The target is an HMA domain-containing protein from Burkholderiales.

Target sequence: MQEQFKVEGMSCQHCVKAVTQAIQDLDPDAQVKIDLPSGRVDVSAASPREEIRQAIQEAGYQAA

Starting antibody Fv, with heavy (H:) and light (L:) chains each numbered sequentially: VH: QVQLQQSGAEVKKPGSSVKVSCKASGGDFRRLAISWVRQAPGQGLEWMGGILIRRDTTNYAQKFQGRVTITADESTSTAYMELSSLRSEDTAVYYCAQSNLAAGIIYYWGKGTLVTVSS VL: SYVLTQPPSASGTPGQRVAISCSGSNSDDDDFIVHWYQQLPGAAPKLLIYSDNRRASGVPDRFSGSNSGTSASLAISRLQSEDEADYYCAALDFSQRVVVFGGGTKVTVL

Modelled complex:
């Protein structure tokens, strides 16, 4: 399944690493692409959209 | 919000082991990550390790590698921390805490368990 | 190894602003992300600020955080007597995936 998020508050590469790891902690086979300037996060995973969104938020960011 | 109930205070002799429990309620235990943090009397905070329960994966601070074992039992919604080969320097309050290990955030702390190591 | 350095103490009178620094001795880049914890006397620590500048639920807006990349700061404006506590910064060491705490800062309200 393909999901797209707009994530606010990511200002650095460690932010990207944290969000990526949070999604992969939920689903270790997830494919995550992050465009830092736009805040766009593209996720290919088996997990439902809402679970992915919550994983991003628990890592300390807002996801829409 | 998850609630964390830790086991009671313990007095141990040098060379022995201690196993502290941390029972979680009010949430989905499998979705949790639990950190263990200790604080010696009058000293600062020291992260020992953590467990991502969904994947049953652990990570330990280098200082404790080889002496600490962190586990979880889904059937009882309880995480455990076992510290072996105790020394007097291991006298501390041991906290379990709900955390996010991917970002290193510790959201909610248990009340702590005092472990005293004396001969 | 990765080390976070805080001043051991800070003080102010009620109504003043107090700032606490947190710097990483082995960090060379702008990717430093800090979290702050408050520990009242005799209590467990409590999350105060996460991801540099986000207040945890229920934390008054007189607490604020900032990060210039290699040095972070916690500021307490309009200092109150109940702010007398120990404050810890923390960060994830991304290479080892371990949490590191600063040594703590004792804030005294005079």

All structures and binding effects here are predicted by computation rather than measured in a laboratory.

What does L:Asp31Asn/L:Ile33Trp/L:Tyr50Asn/L:Arg54Ser do to the starting antibody, our first working design? It is predicted to diminish binding sharply. Originally, L:Asp31 and L:Ile33 sit against the target's Cys12 and His14 (target residues carry no prefix), while L:Tyr50 and L:Arg54 hold Gly60. The mutant disturbs both patches and has no reliable pose, so no single edit can be blamed.

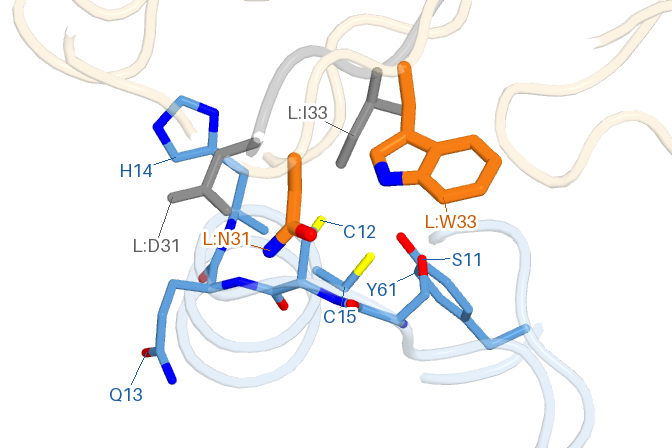
L:Ile33Trp/L:Asp31Asn overlaid on the earlier pose near Cys12 and His14, with old side chains gray, new ones orange and target residues blue. In every panel, a dashed line is a polar contact in that particular model; the text goes by what most predictions agree on, which may be fewer bonds.

How does H:Arg31Pro/L:Asp30Ser/L:Phe94Tyr/L:Arg97Ile fare? It scores far below the working design. H:Arg31 had hydrogen-bonded to Gln54, and L:Phe94 had rested on the helix bearing His14, Lys17 and Ala18; the other two contributed little contact. Proline cannot donate that bond and tyrosine adds a polar hydroxyl, but the new pose is too uncertain to test either explanation.

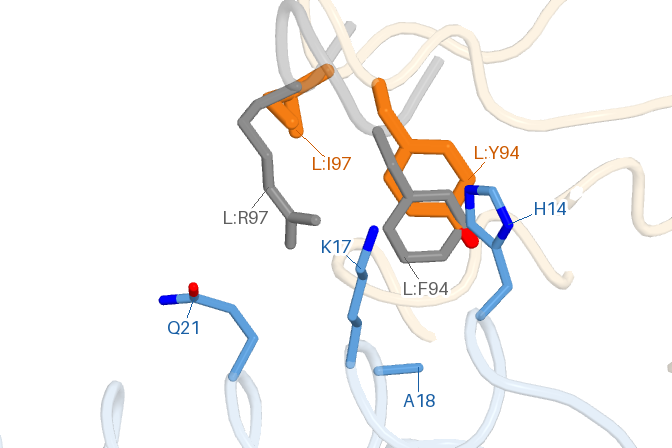
L:Phe94Tyr/L:Arg97Ile beside His14, Lys17, Ala18 and Gln21.

What is the effect of L:Ser51Tyr in CDR-L2? It is predicted to be deleterious. Serine only grazes Ala59 and Gly60, whereas tyrosine bonds to the Ala59 backbone and lies against Gly60 and Tyr61. The heavy chain gains contacts too, but L:Ile33 loses Cys15 and L:Tyr50 loses Gly60, suggesting that the ring displaces its neighbours.

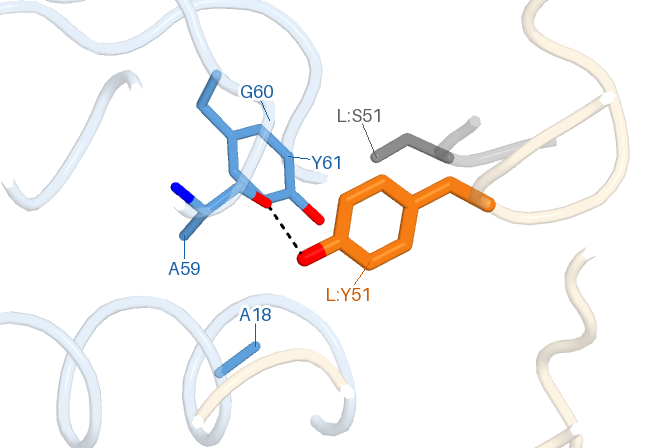
L:Ser51Tyr with Ala59, Gly60 and Tyr61.

What happens with H:Asn100Arg/H:Ala102Leu/L:Asp30Val/L:Asp31Tyr? The combination is predicted to be severely damaging. In CDR-H3, H:Asn100 had bonded to the Glu58 backbone and H:Ala102 had fitted against Gln21 and Ala22. Larger side chains there and at L:31 may crowd the interface, though no dependable pose emerges to show it.

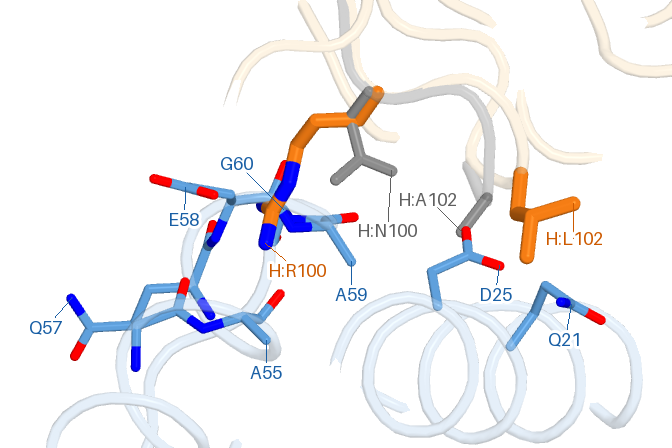
H:Ala102Leu/H:Asn100Arg overlaid on the earlier pose near Gln21, Glu58 and Ala59.

Where does H:Arg31Asn/H:Leu52Ala/H:Ala103Val/L:Asp31Glu land? Its predicted binding falls far below the working design's. The edits shorten the side chains that met Gln54 and Asp25, add branching against Ala59 and lengthen the acid beside Cys12. With the pose uncertain, their effects cannot be separated.

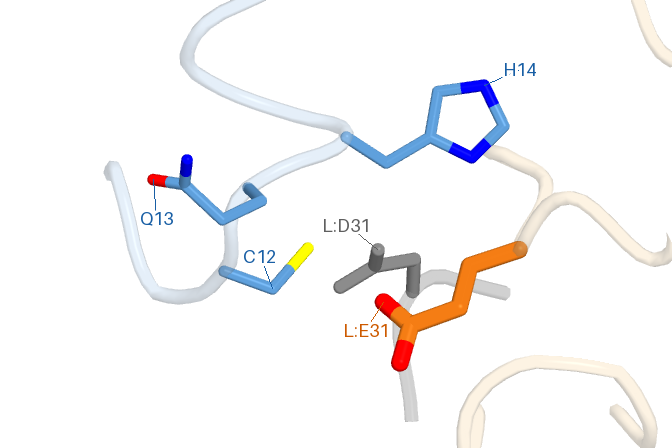
L:Asp31Glu beside Cys12, Gln13 and His14.

What follows from H:Tyr107Trp in CDR-H3? This edit is predicted to boost binding and joins the working design. Like tyrosine, tryptophan presses on Glu58 and hydrogen-bonds to its backbone. H:Ile105 gains contact with Ala59, while L:Arg54 loses its bond to Gly60. The broader ring may cover this helix end better while still supplying a donor.

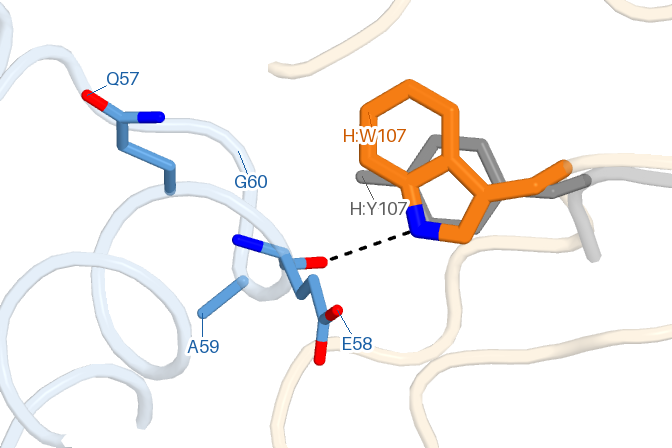
H:Tyr107Trp with Glu58, Ala59 and Gly60.

What about L:Ile33Val in CDR-L1? It is predicted to be neutral and is not adopted. Isoleucine sits snugly against Cys12, His14 and Cys15; valine, one carbon smaller, only brushes them and Tyr61. Tight packing here appears dispensable.

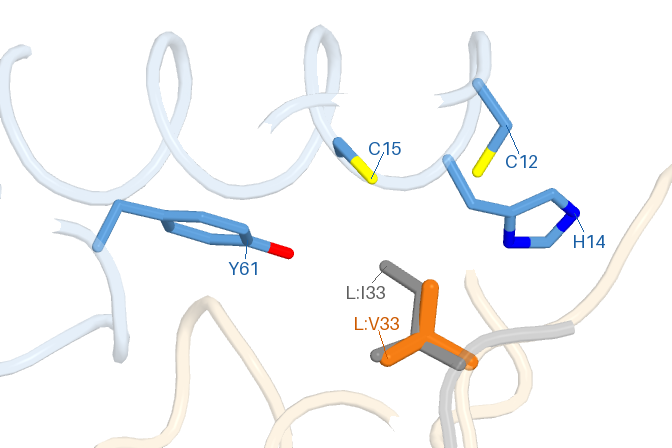
L:Ile33Val facing Cys12, His14, Cys15 and Tyr61.

How does H:Leu52Phe/H:Arg54Ser/L:Asp31Gly/L:Phe32Ser compare? The modelled effect is very harmful. H:Phe52 keeps leucine's contact with Asp25, but H:Ser54 gives up a faint touch on Asp25 and Leu26. L:Gly31 loses the backbone bond to His14, L:Ser32 remains marginal, and L:Ile33 leaves Cys12. A more flexible CDR-L1 may be part of the cost.

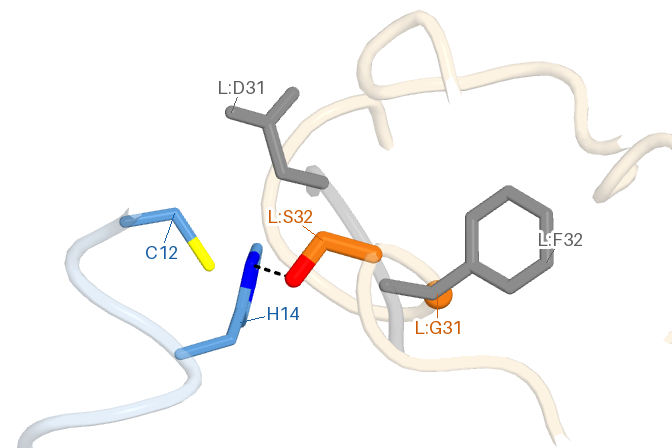
L:Asp31Gly/L:Phe32Ser near Cys12 and His14, with the old binder overlaid on the new pose.

What comes of H:Ala103Ser/L:Asp31Glu/L:Phe32His/L:Ile33Val? This mutant is predicted to be beneficial and becomes the working design. H:Ser103 keeps alanine's contact with Ala59 and adds a hydrogen bond to its backbone. L:Glu31 retains the backbone bond to His14 and reaches Cys12, while L:His32 meets His14 more fully than phenylalanine did. These gains may outweigh the lost contacts of H:Ile105 with Ala59 and L:Arg54 with Glu8. Valine alone was neutral, but the credit cannot be divided further.

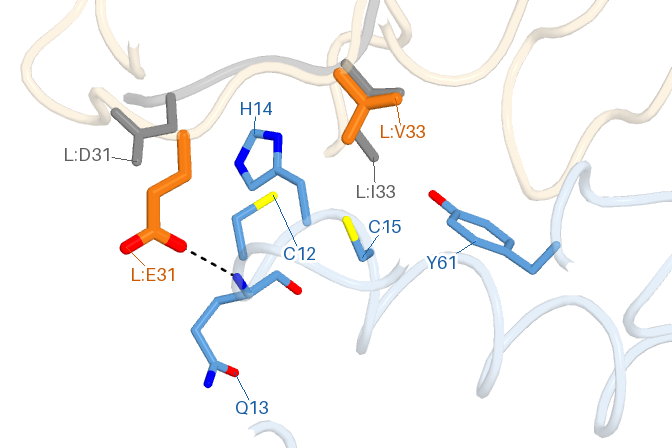
L:Ile33Val/L:Asp31Glu beside Cys12, His14 and Cys15.

What does L:Val33Tyr do? A large drop in binding is predicted. Where valine made only light contact, tyrosine hydrogen-bonds to Gly9, Ser11 and His14 and presses against Cys12, Cys15 and Tyr61. L:Asp30 gains a salt bridge to Lys17, while L:Ser51 loses its bond to Gly60. These richer contacts do not explain the drop; the site may be too tight for a ring.

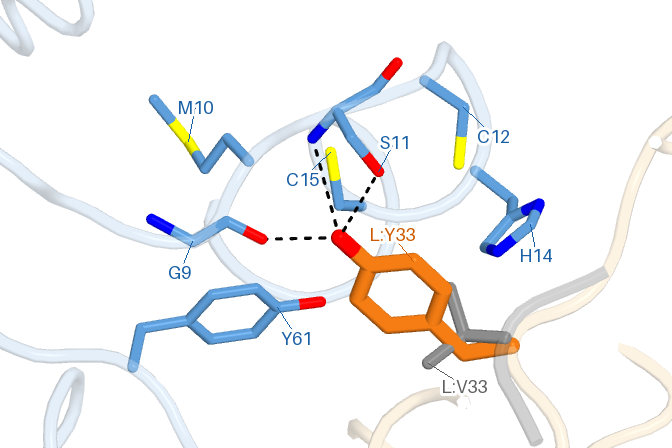
L:Val33Tyr among Gly9, Ser11, Cys12, His14 and Tyr61.

How does H:Arg31Lys/H:Trp107Arg/L:Asp29Ser/L:Val33Ile perform? It scores below the working design. H:Arg107 keeps the bond to the Glu58 backbone but loses tryptophan's packing on Glu58 and Gly60. H:Lys31 and L:Ser29 make no lasting contact, and L:Ile33 settles against His14 and Cys15. Since isoleucine and valine scored alike earlier, the missing ring is a plausible, though untested, cause.

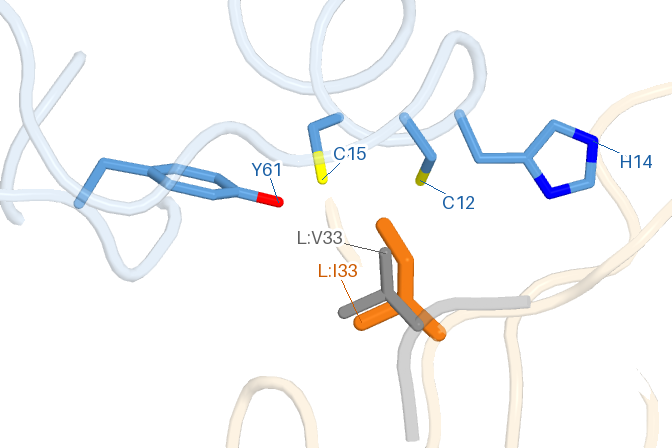
L:Val33Ile near Cys12, His14 and Cys15.

What is the result of L:Asp29Glu? It is predicted to be harmless, with no gain, and is set aside. Neither acid holds on to the target, and the charge is unchanged. H:Arg31 moves against Gln54 without evident benefit.

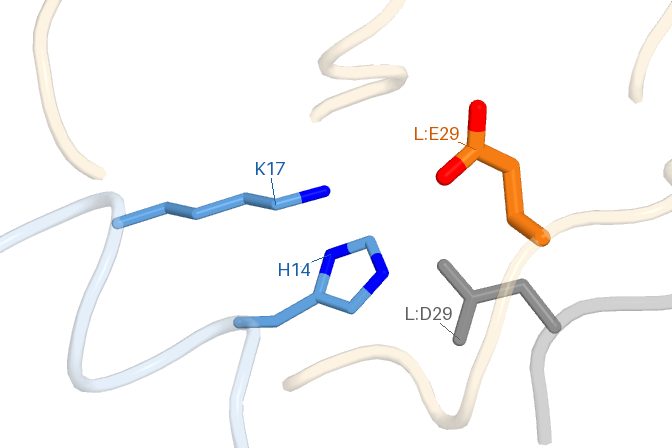
L:Asp29Glu shown with His14 and Lys17.

How does L:Asp52Thr turn out? It is predicted to be tolerated, leaving the working design as it is. Aspartate only skims Ser11, and threonine makes no stable contact, suggesting a peripheral position. L:Glu31 also loses its backbone bond to His14, apparently at little cost.

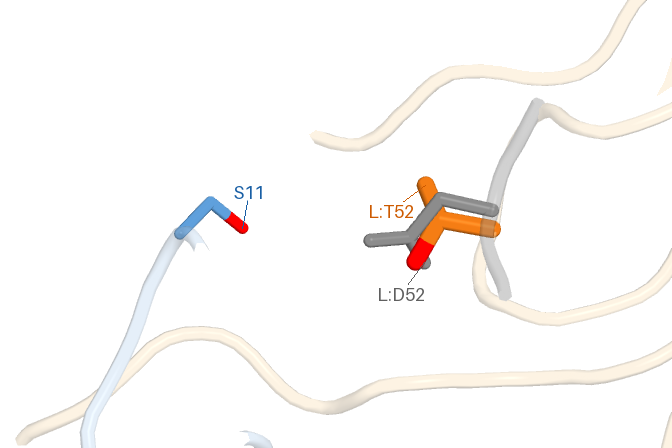
L:Asp52Thr near Ser11.

What happens with H:Asn100Lys? It is predicted to be highly deleterious. Asparagine nestles against Glu58 and Ala59 and bonds to the Glu58 backbone; with lysine, no credible pose is found. A positive charge might seem suited to glutamate, but this result and the earlier arginine mutant suggest that a short, neutral amide fits better.

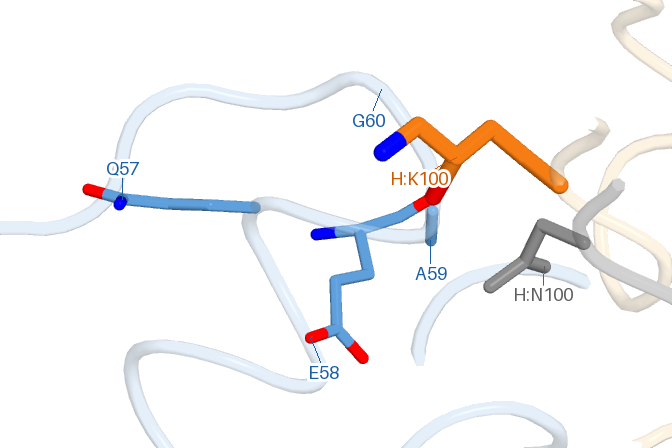
H:Asn100Lys beside Glu58 and Ala59.

What does H:Leu52Arg/L:Tyr50His/L:Ser51Asn/L:Arg54Leu bring? It is predicted to diminish binding. H:Arg52 adds a salt bridge to Asp25, and L:His50 stays against Gly60. However, L:Asn51 trades serine's bond to the Gly60 backbone for one to Tyr61, and L:Leu54 gives up arginine's bond and packing with Gln62. Those losses may outweigh the new contacts.

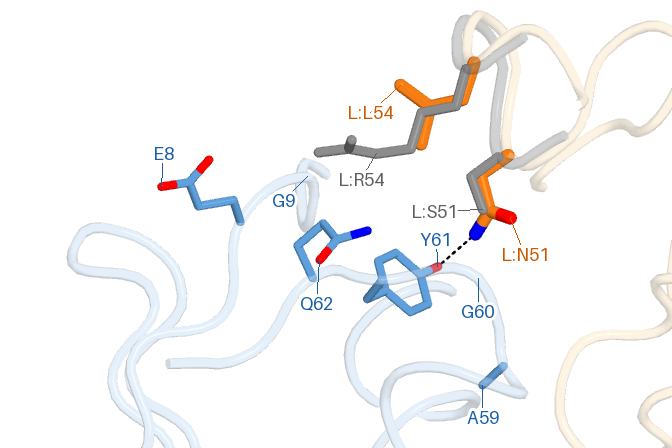
L:Ser51Asn/L:Arg54Leu near Gly60, Tyr61 and Gln62.

How does H:Arg31Phe/H:Leu52Val/L:Tyr50Asp/L:Arg54Lys fare? It ranks far below the working design in predicted binding and has no trustworthy pose. The edits replace the ring on Gly60 with an acid and alter the residues that met Gln54, Asp25 and Gln62. Every mutant changing L:Tyr50 and L:Arg54 does worse, but neither is changed alone.

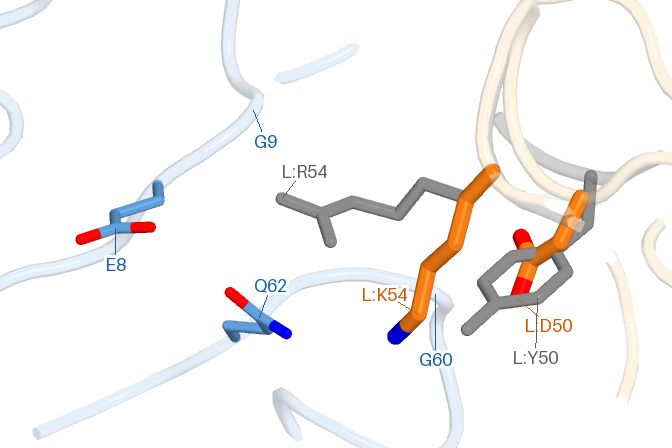
L:Arg54Lys/L:Tyr50Asp overlaid on the earlier pose near Gly60 and Gln62.

The best design overall carries H:Ala103Ser/H:Tyr107Trp/L:Asp31Glu/L:Phe32His/L:Ile33Val. It is predicted to bind far better than the start, with a confidently modelled interface.

Final sequence: VH: QVQLQQSGAEVKKPGSSVKVSCKASGGDFRRLAISWVRQAPGQGLEWMGGILIRRDTTNYAQKFQGRVTITADESTSTAYMELSSLRSEDTAVYYCAQSNLASGIIWYWGKGTLVTVSS VL: SYVLTQPPSASGTPGQRVAISCSGSNSDDDEHVVHWYQQLPGAAPKLLIYSDNRRASGVPDRFSGSNSGTSASLAISRLQSEDEADYYCAALDFSQRVVVFGGGTKVTVL

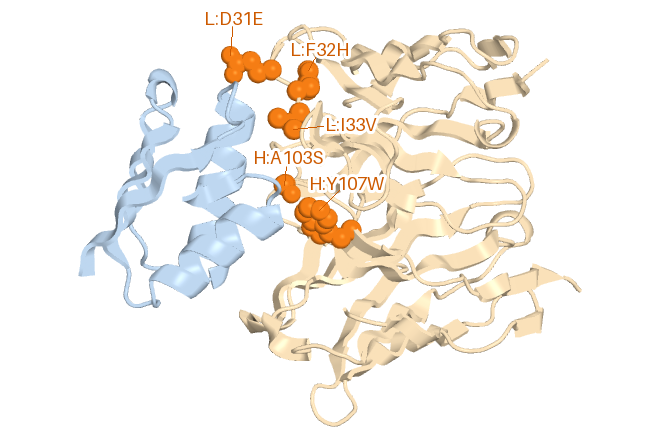
The final complex, with the target pale blue, the binder pale orange and changed side chains as orange spheres.

Against this target, the predictions favor compact hydrogen-bonding side chains for the backbone from Glu58 to Gly60: asparagine at H:100 and serine at H:103 and L:51. A broad aromatic at H:107 covers the same stretch, with L:Tyr50 on Gly60 and L:Arg54 reaching Gln62. Around Cys12 and His14, they favor valine or isoleucine at L:33, alongside L:Glu31 and L:His32, whose support comes only from a combined mutant. L:Phe94, H:Ala102 and H:Leu52 provide nonpolar contact from His14 to Asp25, though none is tested alone, while L:29 and L:52 tolerate modest changes.

The predictions argue against long, positively charged side chains at H:100 and bulky rings at L:33 or L:51, even when those rings add hydrogen bonds.